# Designing a minibinder for a CopG family transcriptional regulator

The target is a CopG family transcriptional regulator from Acuticoccus.

Target sequence: MSRTSLLRAAMLAVAAMGVTPAIAADPSEHTMHVYKTPWCGCCGSWTDYMKSLGYRVEVTELDDLTSLRRQAAVPDEVRGCHITAVDGYVLEGHVPPEAIAKLLDERPDVHGIAVPGMPRGSIGMGDDPKARYDVVTFGAGTAQNSSIFYQAGR

Starting binder sequence: QSLEEIEKEFIKIAKKYYKKKGKGEEFLNEFIKLAEKYRKFKDSKLLARDKLMEYMNSYENYEEIVEELKKRGLL

Modelled complex:
Amino acid sequence: MSRTSLLRAAMLAVAAMGVTPAIAADPSEHTMHVYKTPWCGCCGSWTDYMKSLGYRVEVTELDDLTSLRRQAAVPDEVRGCHITAVDGYVLEGHVPPEAIAKLLDERPDVHGIAVPGMPRGSIGMGDDPKARYDVVTFGAGTAQNSSIFYQAGR
Amino acid sequence: QSLEEIEKEFIKIAKKYYKKKGKGEEFLNEFIKLAEKYRKFKDSKLLARDKLMEYMNSYENYEEIVEELKKRGLL
Repeated sequence: MSRTSLLRAAMLAVAAMGVTPAIAADPSEHTMHVYKTPWCGCCGSWTDYMKSLGYRVEVTELDDLTSLRRQAAVPDEVRGCHITAVDGYVLEGHVPPEAIAKLLDERPDVHGIAVPGMPRGSIGMGDDPKARYDVVTFGAGTAQNSSIFYQAGR
Repeated sequence: QSLEEIEKEFIKIAKKYYKKKGKGEEFLNEFIKLAEKYRKFKDSKLLARDKLMEYMNSYENYEEIVEELKKRGLL
């Protein structure tokens, strides 16, 4: 009776430890390679925020991101202000941490995710508790269309 | 004239005036001149807006550049 109860408890504990998605979302296990111009202040603020969350961040300053965006296959339609590489994904612009965590947890078959432009209230663009903006995919499978990946402020 | 070539011109003036103390009026004048030069280019207002947002908090005379572009119908 007690030996059977101990085995059931042990199996439950092992299962919980083995399937917890929190390990996949741990920022300290990921290195972000951020590419920004020297004069992009909002990009610097975004970068500092990612460091504060525990991501390892390596910054490369480039005067012109055009060639890098082309190599990263970032469509003009979703263009933001900086480029980040993390775990084989491309982030374009001020992608919020919730969307990054979702990306790294779900690992969808896309090239990356983007916040087009610099929406008011996005990370690095000032505080706005009413801010709402979309995070979109790009480079999905054989489809070239972007789709809404995450809706910030909802 | 391609969007890429126009963007490189904006990059040149951004680099020229970055961390240049006391050069805000010169930066304003060169930015406005460049925006006027490309007034008739498709998407010129979007390009000017994107460059201004990138420059926020990094240059003297930022607010004056924004106001002058609005006044000229370039923003």

Nothing here is measured: all structures and effects on binding are a model's predictions.

## Step 1

What do E7→Y + Y18→W + E54→Y do in the binder's first and third helices?

Prediction: The modelled interaction gets weaker, and the starting sequence remains the working design. Originally, E7 forms a salt bridge with target R79, Y18 lies against target P38 and W39, and E54 hydrogen-bonds to target T37 and W39. The variant cannot be placed reliably, so its contacts are unknown.

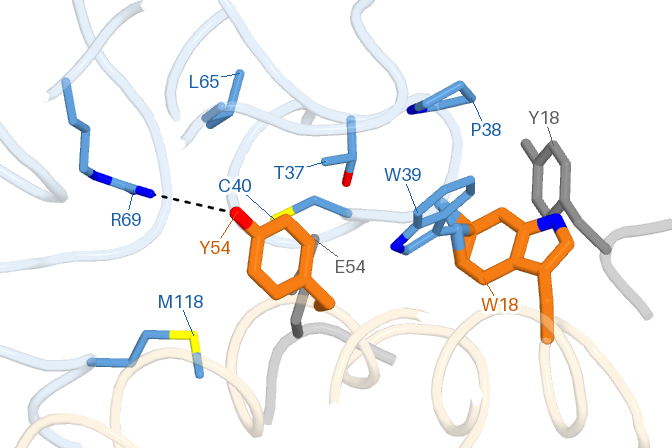
E54→Y and Y18→W near target T37, P38, W39 and C40, with old side chains gray, new ones orange and target residues blue. The close-ups each come from a single predicted structure, whose polar contacts are dashed; the text counts only contacts that most of the models share.

## Step 2

How does E7→R, a charge reversal in helix 1, fare?

Prediction: It is computed to be favorable and is kept. Position 7 trades its salt bridge with target R79 for a hydrogen bond and packing with target T66. The binder shifts: E4 leaves target T66 and R70, while binder R49, D50 and K51 gain polar contacts with target D76, R79 and D64, respectively. This wider network may supply the benefit.

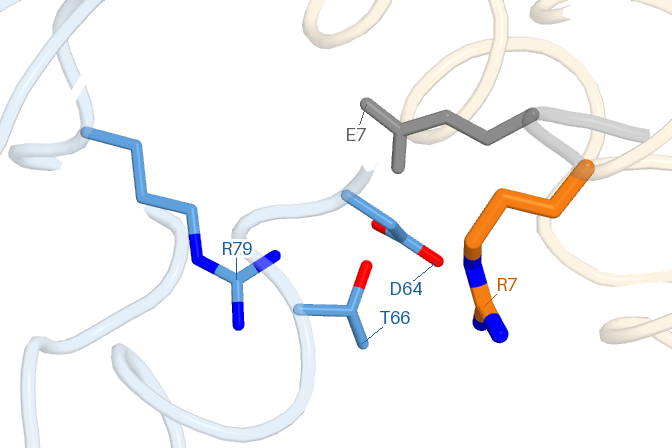
E7→R with target D64, T66 and R79.

## Step 3

What follows from M56→Y in the loop after helix 3?

Prediction: The modelled interaction gets stronger, so Y56 joins the working design. Both residues pack against target M118 and share a backbone hydrogen bond with target G41, leaving no obvious local explanation. Binder E63 gains a hydrogen bond to the backbone of target R120, which may contribute.

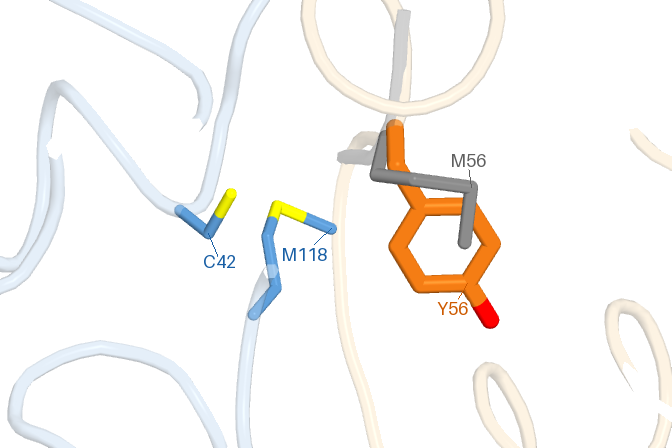
M56→Y beside target C42 and M118.

## Step 4

What happens with S44→I in helix 3?

Prediction: It is computed to be strongly unfavorable, and S44 stays. Neither side chain keeps in contact with the target. Binder E63 loses its hydrogen bond to target R120, but the contacts do not show how this arises.

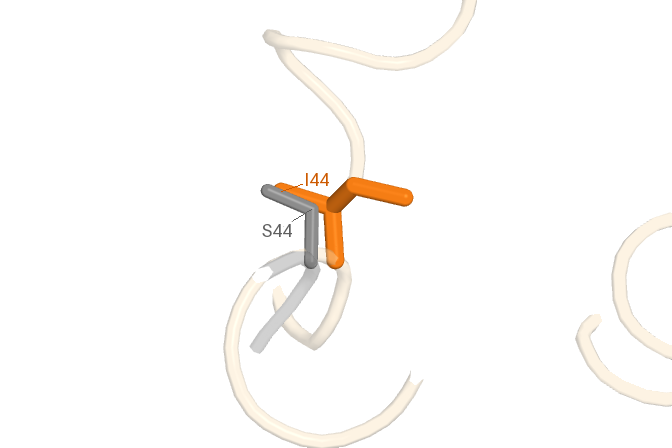
S44→I, with no target residue near enough to draw.

## Step 5

How does the design respond to D50→P + Y55→W + E63→K, spanning helices 3 and 4?

Prediction: The modelled interaction gets much weaker, and the set is dropped. In the working design, D50 pairs with target R79, Y55 rests on target W39 and E63 bonds to target R120. No dependable arrangement emerges for the variant. Proline may disrupt helix 3 and lysine may repel R120, though neither is tested alone.

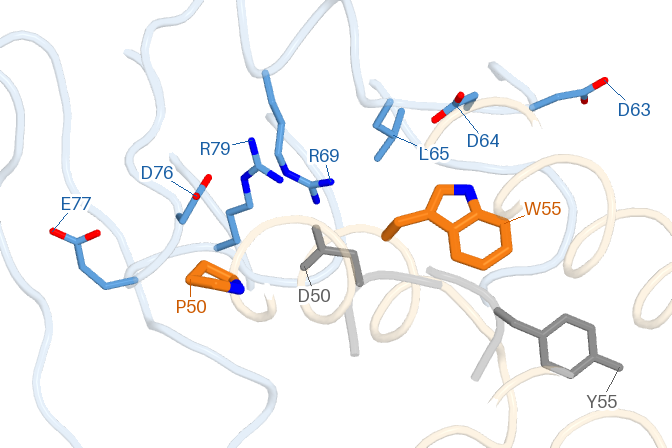
D50→P and Y55→W overlaid on the earlier pose, with target D63, D64, D76 and R79.

## Step 6

What is the effect of I11→K + R49→H + Y59→W, in helices 1, 3 and 4?

Prediction: The combination is computed to be highly unfavorable and is discarded. K11 still meets target W39 and adds a salt bridge to target D63, but it lacks I11's contact with target D64, and binder K15 loses its own bridge to D63. H49 gives up the hydrogen bond to target D76, another plausible cost. Position 59 has no lasting contact either way.

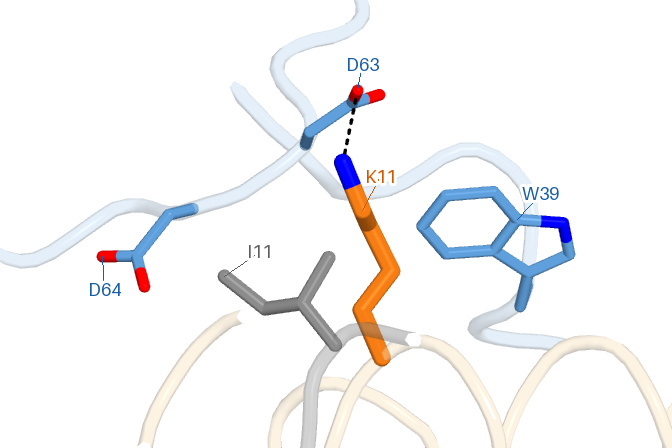
I11→K with target W39, D63 and D64.

## Step 7

What about R7→Y + L46→A + Y62→F, in the same helices?

Prediction: The modelled interaction gets far weaker, so none is retained. Y7 touches target T66 but lacks arginine's hydrogen bond there and its packing with target D64. The short A46 no longer reaches target D76, and F62 keeps target M118 while losing M125. These losses may add up.

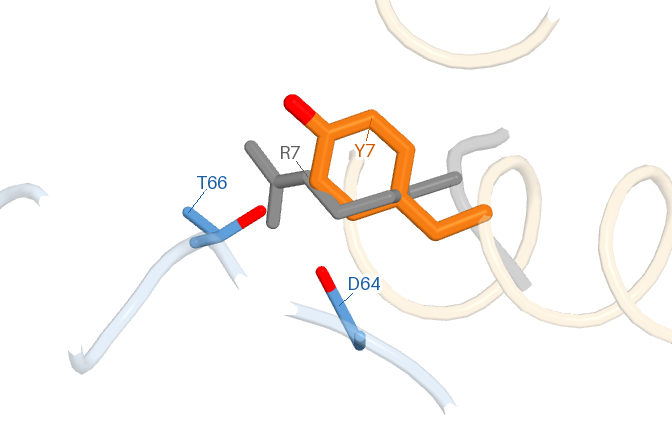
R7→Y next to target D64 and T66.

## Step 8

What comes of E54→R + Y55→R + Y59→E, in and around the loop after helix 3?

Prediction: They are computed to be very unfavorable and are left out. The variant has no trustworthy placement. E54 normally forms a salt bridge with target R69, which arginine might repel, and replacing Y55 removes an aromatic partner of target W39. Y59 has no steady contact to lose.

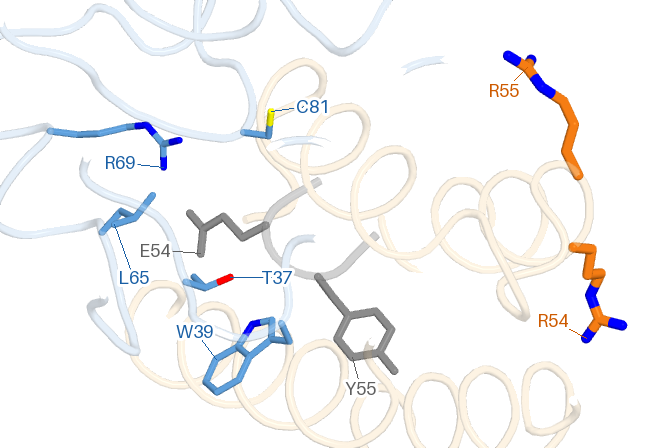
E54→R and Y55→R overlaid on the earlier pose, with target T37, W39, L65 and R69.

## Step 9

How does K15→P in helix 1 affect binding?

Prediction: The modelled interaction gets weaker, and K15 stays. Proline still touches target W39 but cannot replace the salt bridge to target D63. Binder I11 also loses both of those residues, perhaps because proline distorts the helix.

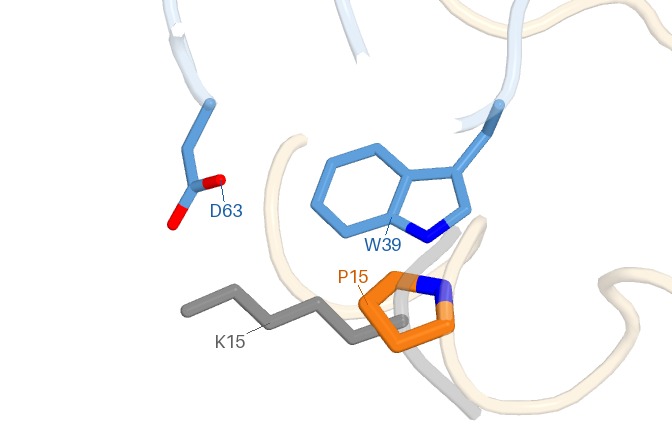
K15→P beside target W39 and D63.

## Step 10

What do Y56→R + N57→G in the loop do alongside Y62→F in helix 4?

Prediction: The set is computed to be strongly unfavorable and is not kept. Y56's backbone bond to target G41 and packing on target M118 give way to glancing contacts. G57 loses asparagine's faint touch on target W39 and G41, F62 leaves target M118 and M125, and the binder shifts. Losing a ring while adding flexible glycine may loosen the loop.

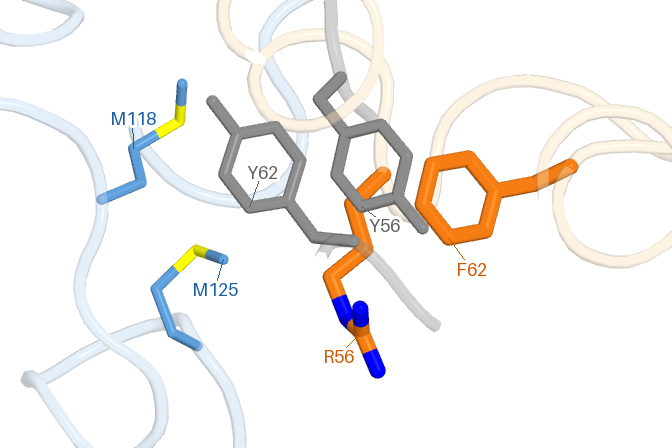
Y56→R and Y62→F with target M118 and M125.

## Step 11

How do I11→Y + L46→M + E60→R, in helices 1, 3 and 4, compare with the working design?

Prediction: The modelled interaction gets weaker, so they are set aside. Y11 keeps target W39 and D63 but loses D64. M46 meets target D76 as leucine does, and position 60 remains out of contact. The larger ring may crowd its neighbors, since binder K15 loses its bridge to D63 and binder Y18 its packing on target P38.

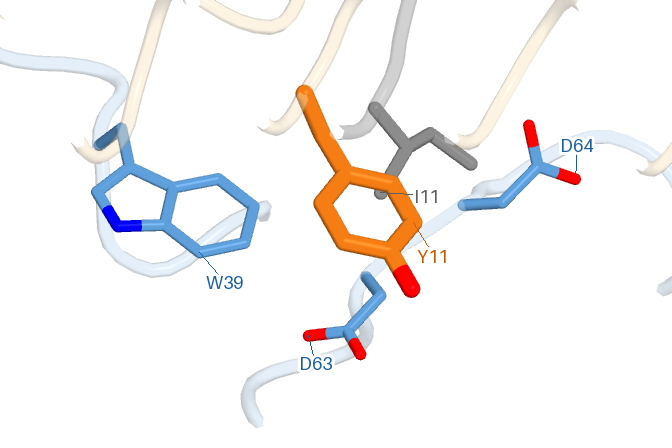
I11→Y among target W39, D63 and D64.

## Step 12

What does R7→F do on its own?

Prediction: It is computed to be unfavorable, and R7 stays. Phenylalanine retains contact with target D64 but loses T66, and binder K15's bridge to target D63 disappears. This polar patch seems better served by a flexible hydrogen-bond donor than by a ring.

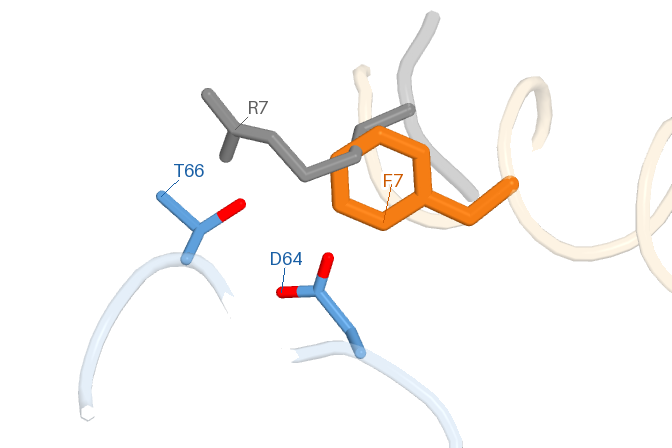
R7→F with target D64 and T66.

## Step 13

What is the result of R49→I in helix 3?

Prediction: The modelled interaction gets much weaker, so R49 is retained. Isoleucine loses the hydrogen bond to the backbone of target D76, and binder E63 loses its bond to target R120. Arginine's reach and hydrogen bonding apparently outweigh its closeness to the like charge of target R79.

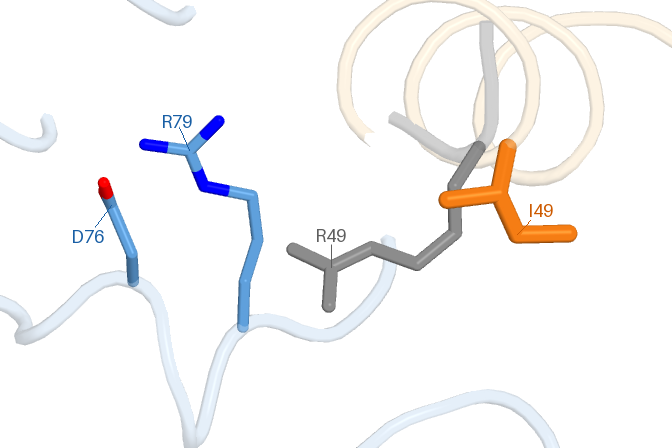
R49→I near target D76 and R79.

## Step 14

How do E25→K + N29→D + L47→I, in helices 2 and 3, fare?

Prediction: Together they are computed to be favorable and enter the working design. None of these positions holds a target contact before or after, so the contacts leave the gain unexplained.

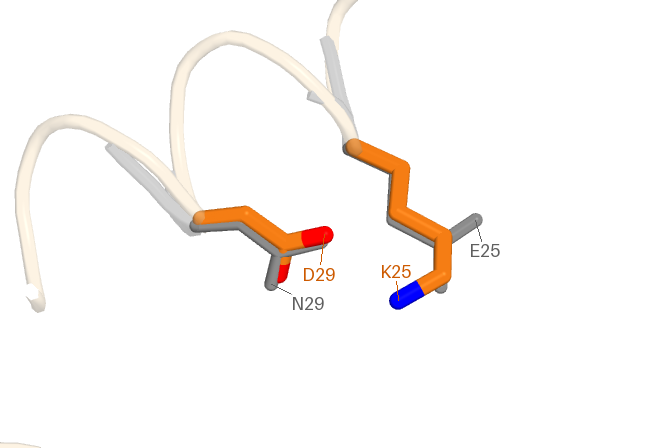
E25→K and N29→D, with no target residue close enough to show.

## Step 15

What happens with L28→R + N61→L + Y62→F, in helices 2 and 4?

Prediction: The modelled interaction gets stronger, and all are carried forward. Position 28 makes no steady contact, L61 loses a faint touch on target R120, and F62 keeps target M118 but not M125. Binder Y56 gains a backbone hydrogen bond with target W39 and packing on target C40, so a better-seated loop may be responsible. Y62→F also appears in steps 7 and 10, but its own effect is never isolated.

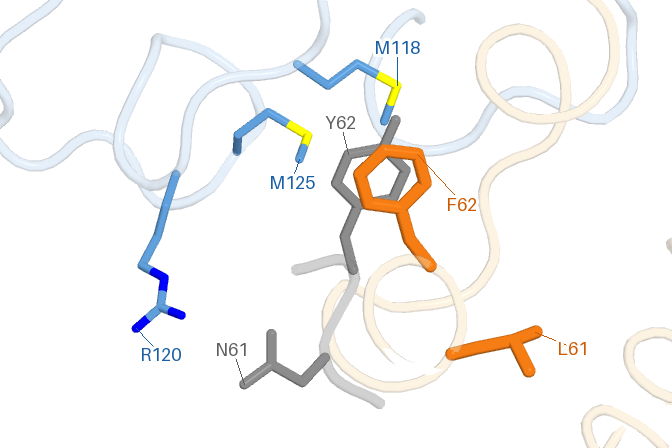
Y62→F and N61→L with target M118, R120 and M125.

## Step 16

What does A14→L do in helix 1?

Prediction: It is computed to be unfavorable, and A14 stays. Both residues lie against target W39, so the contacts give no clear cause. Leucine may simply be too bulky there.

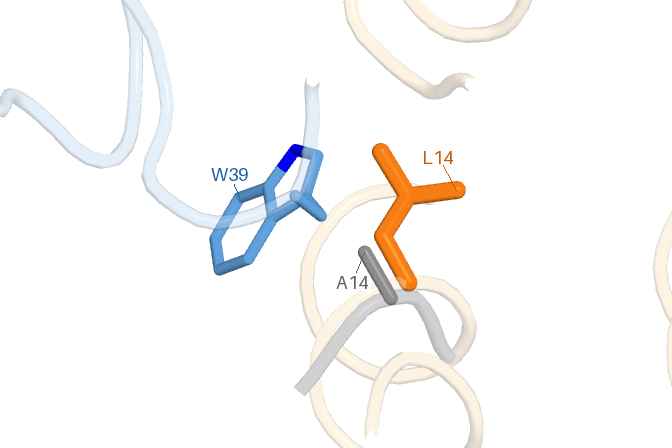
A14→L against target W39.

## What this target wants from a binder

The best design overall carries E7→R + E25→K + L28→R + N29→D + L47→I + M56→Y + N61→L + Y62→F. Its modelled interaction is far stronger than the starting design's, and its interface is predicted with confidence.

Final sequence: QSLEEIRKEFIKIAKKYYKKKGKGKEFRDEFIKLAEKYRKFKDSKLIARDKLMEYYNSYELFEEIVEELKKRGLL

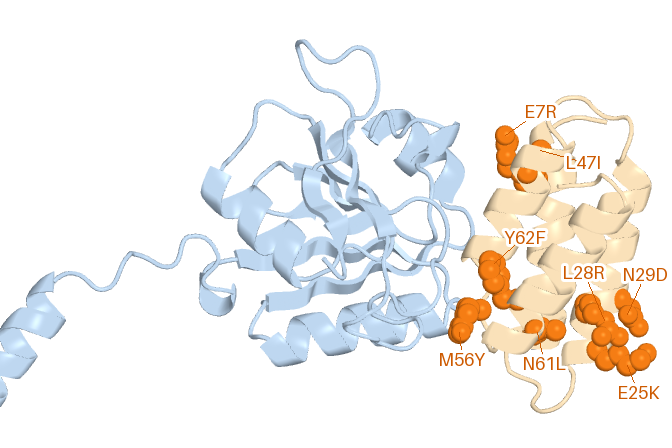
The final complex, with the target pale blue, the binder pale orange and side chains that differ from the start as orange spheres.

The predictions favor surrounding target W39 with binder I11, a small A14, K15 and the aromatic Y18 and Y55. They also favor tyrosine over methionine at binder position 56, whose backbone bonds to target W39 and G41. Binder M53, Y56, Y59 and F62 give the target's M118 and M125 region nonpolar surfaces to pack against.

For polar contacts, the predictions favor arginine at binder positions 7 and 49, hydrogen-bonding to target T66 and D76. Binder K15, D50, K51, E54 and E63 supply opposite charges for target D63, R79, D64, R69 and R120, respectively.

Single changes argue against phenylalanine at binder position 7, leucine at 14, proline at 15 and isoleucine at 44 or 49. Replacing I11, D50, E54 or Y55 also looks risky, though that evidence comes only from combinations. Positions that never touch the target deserve care too, since changing them can move predicted binding in either direction.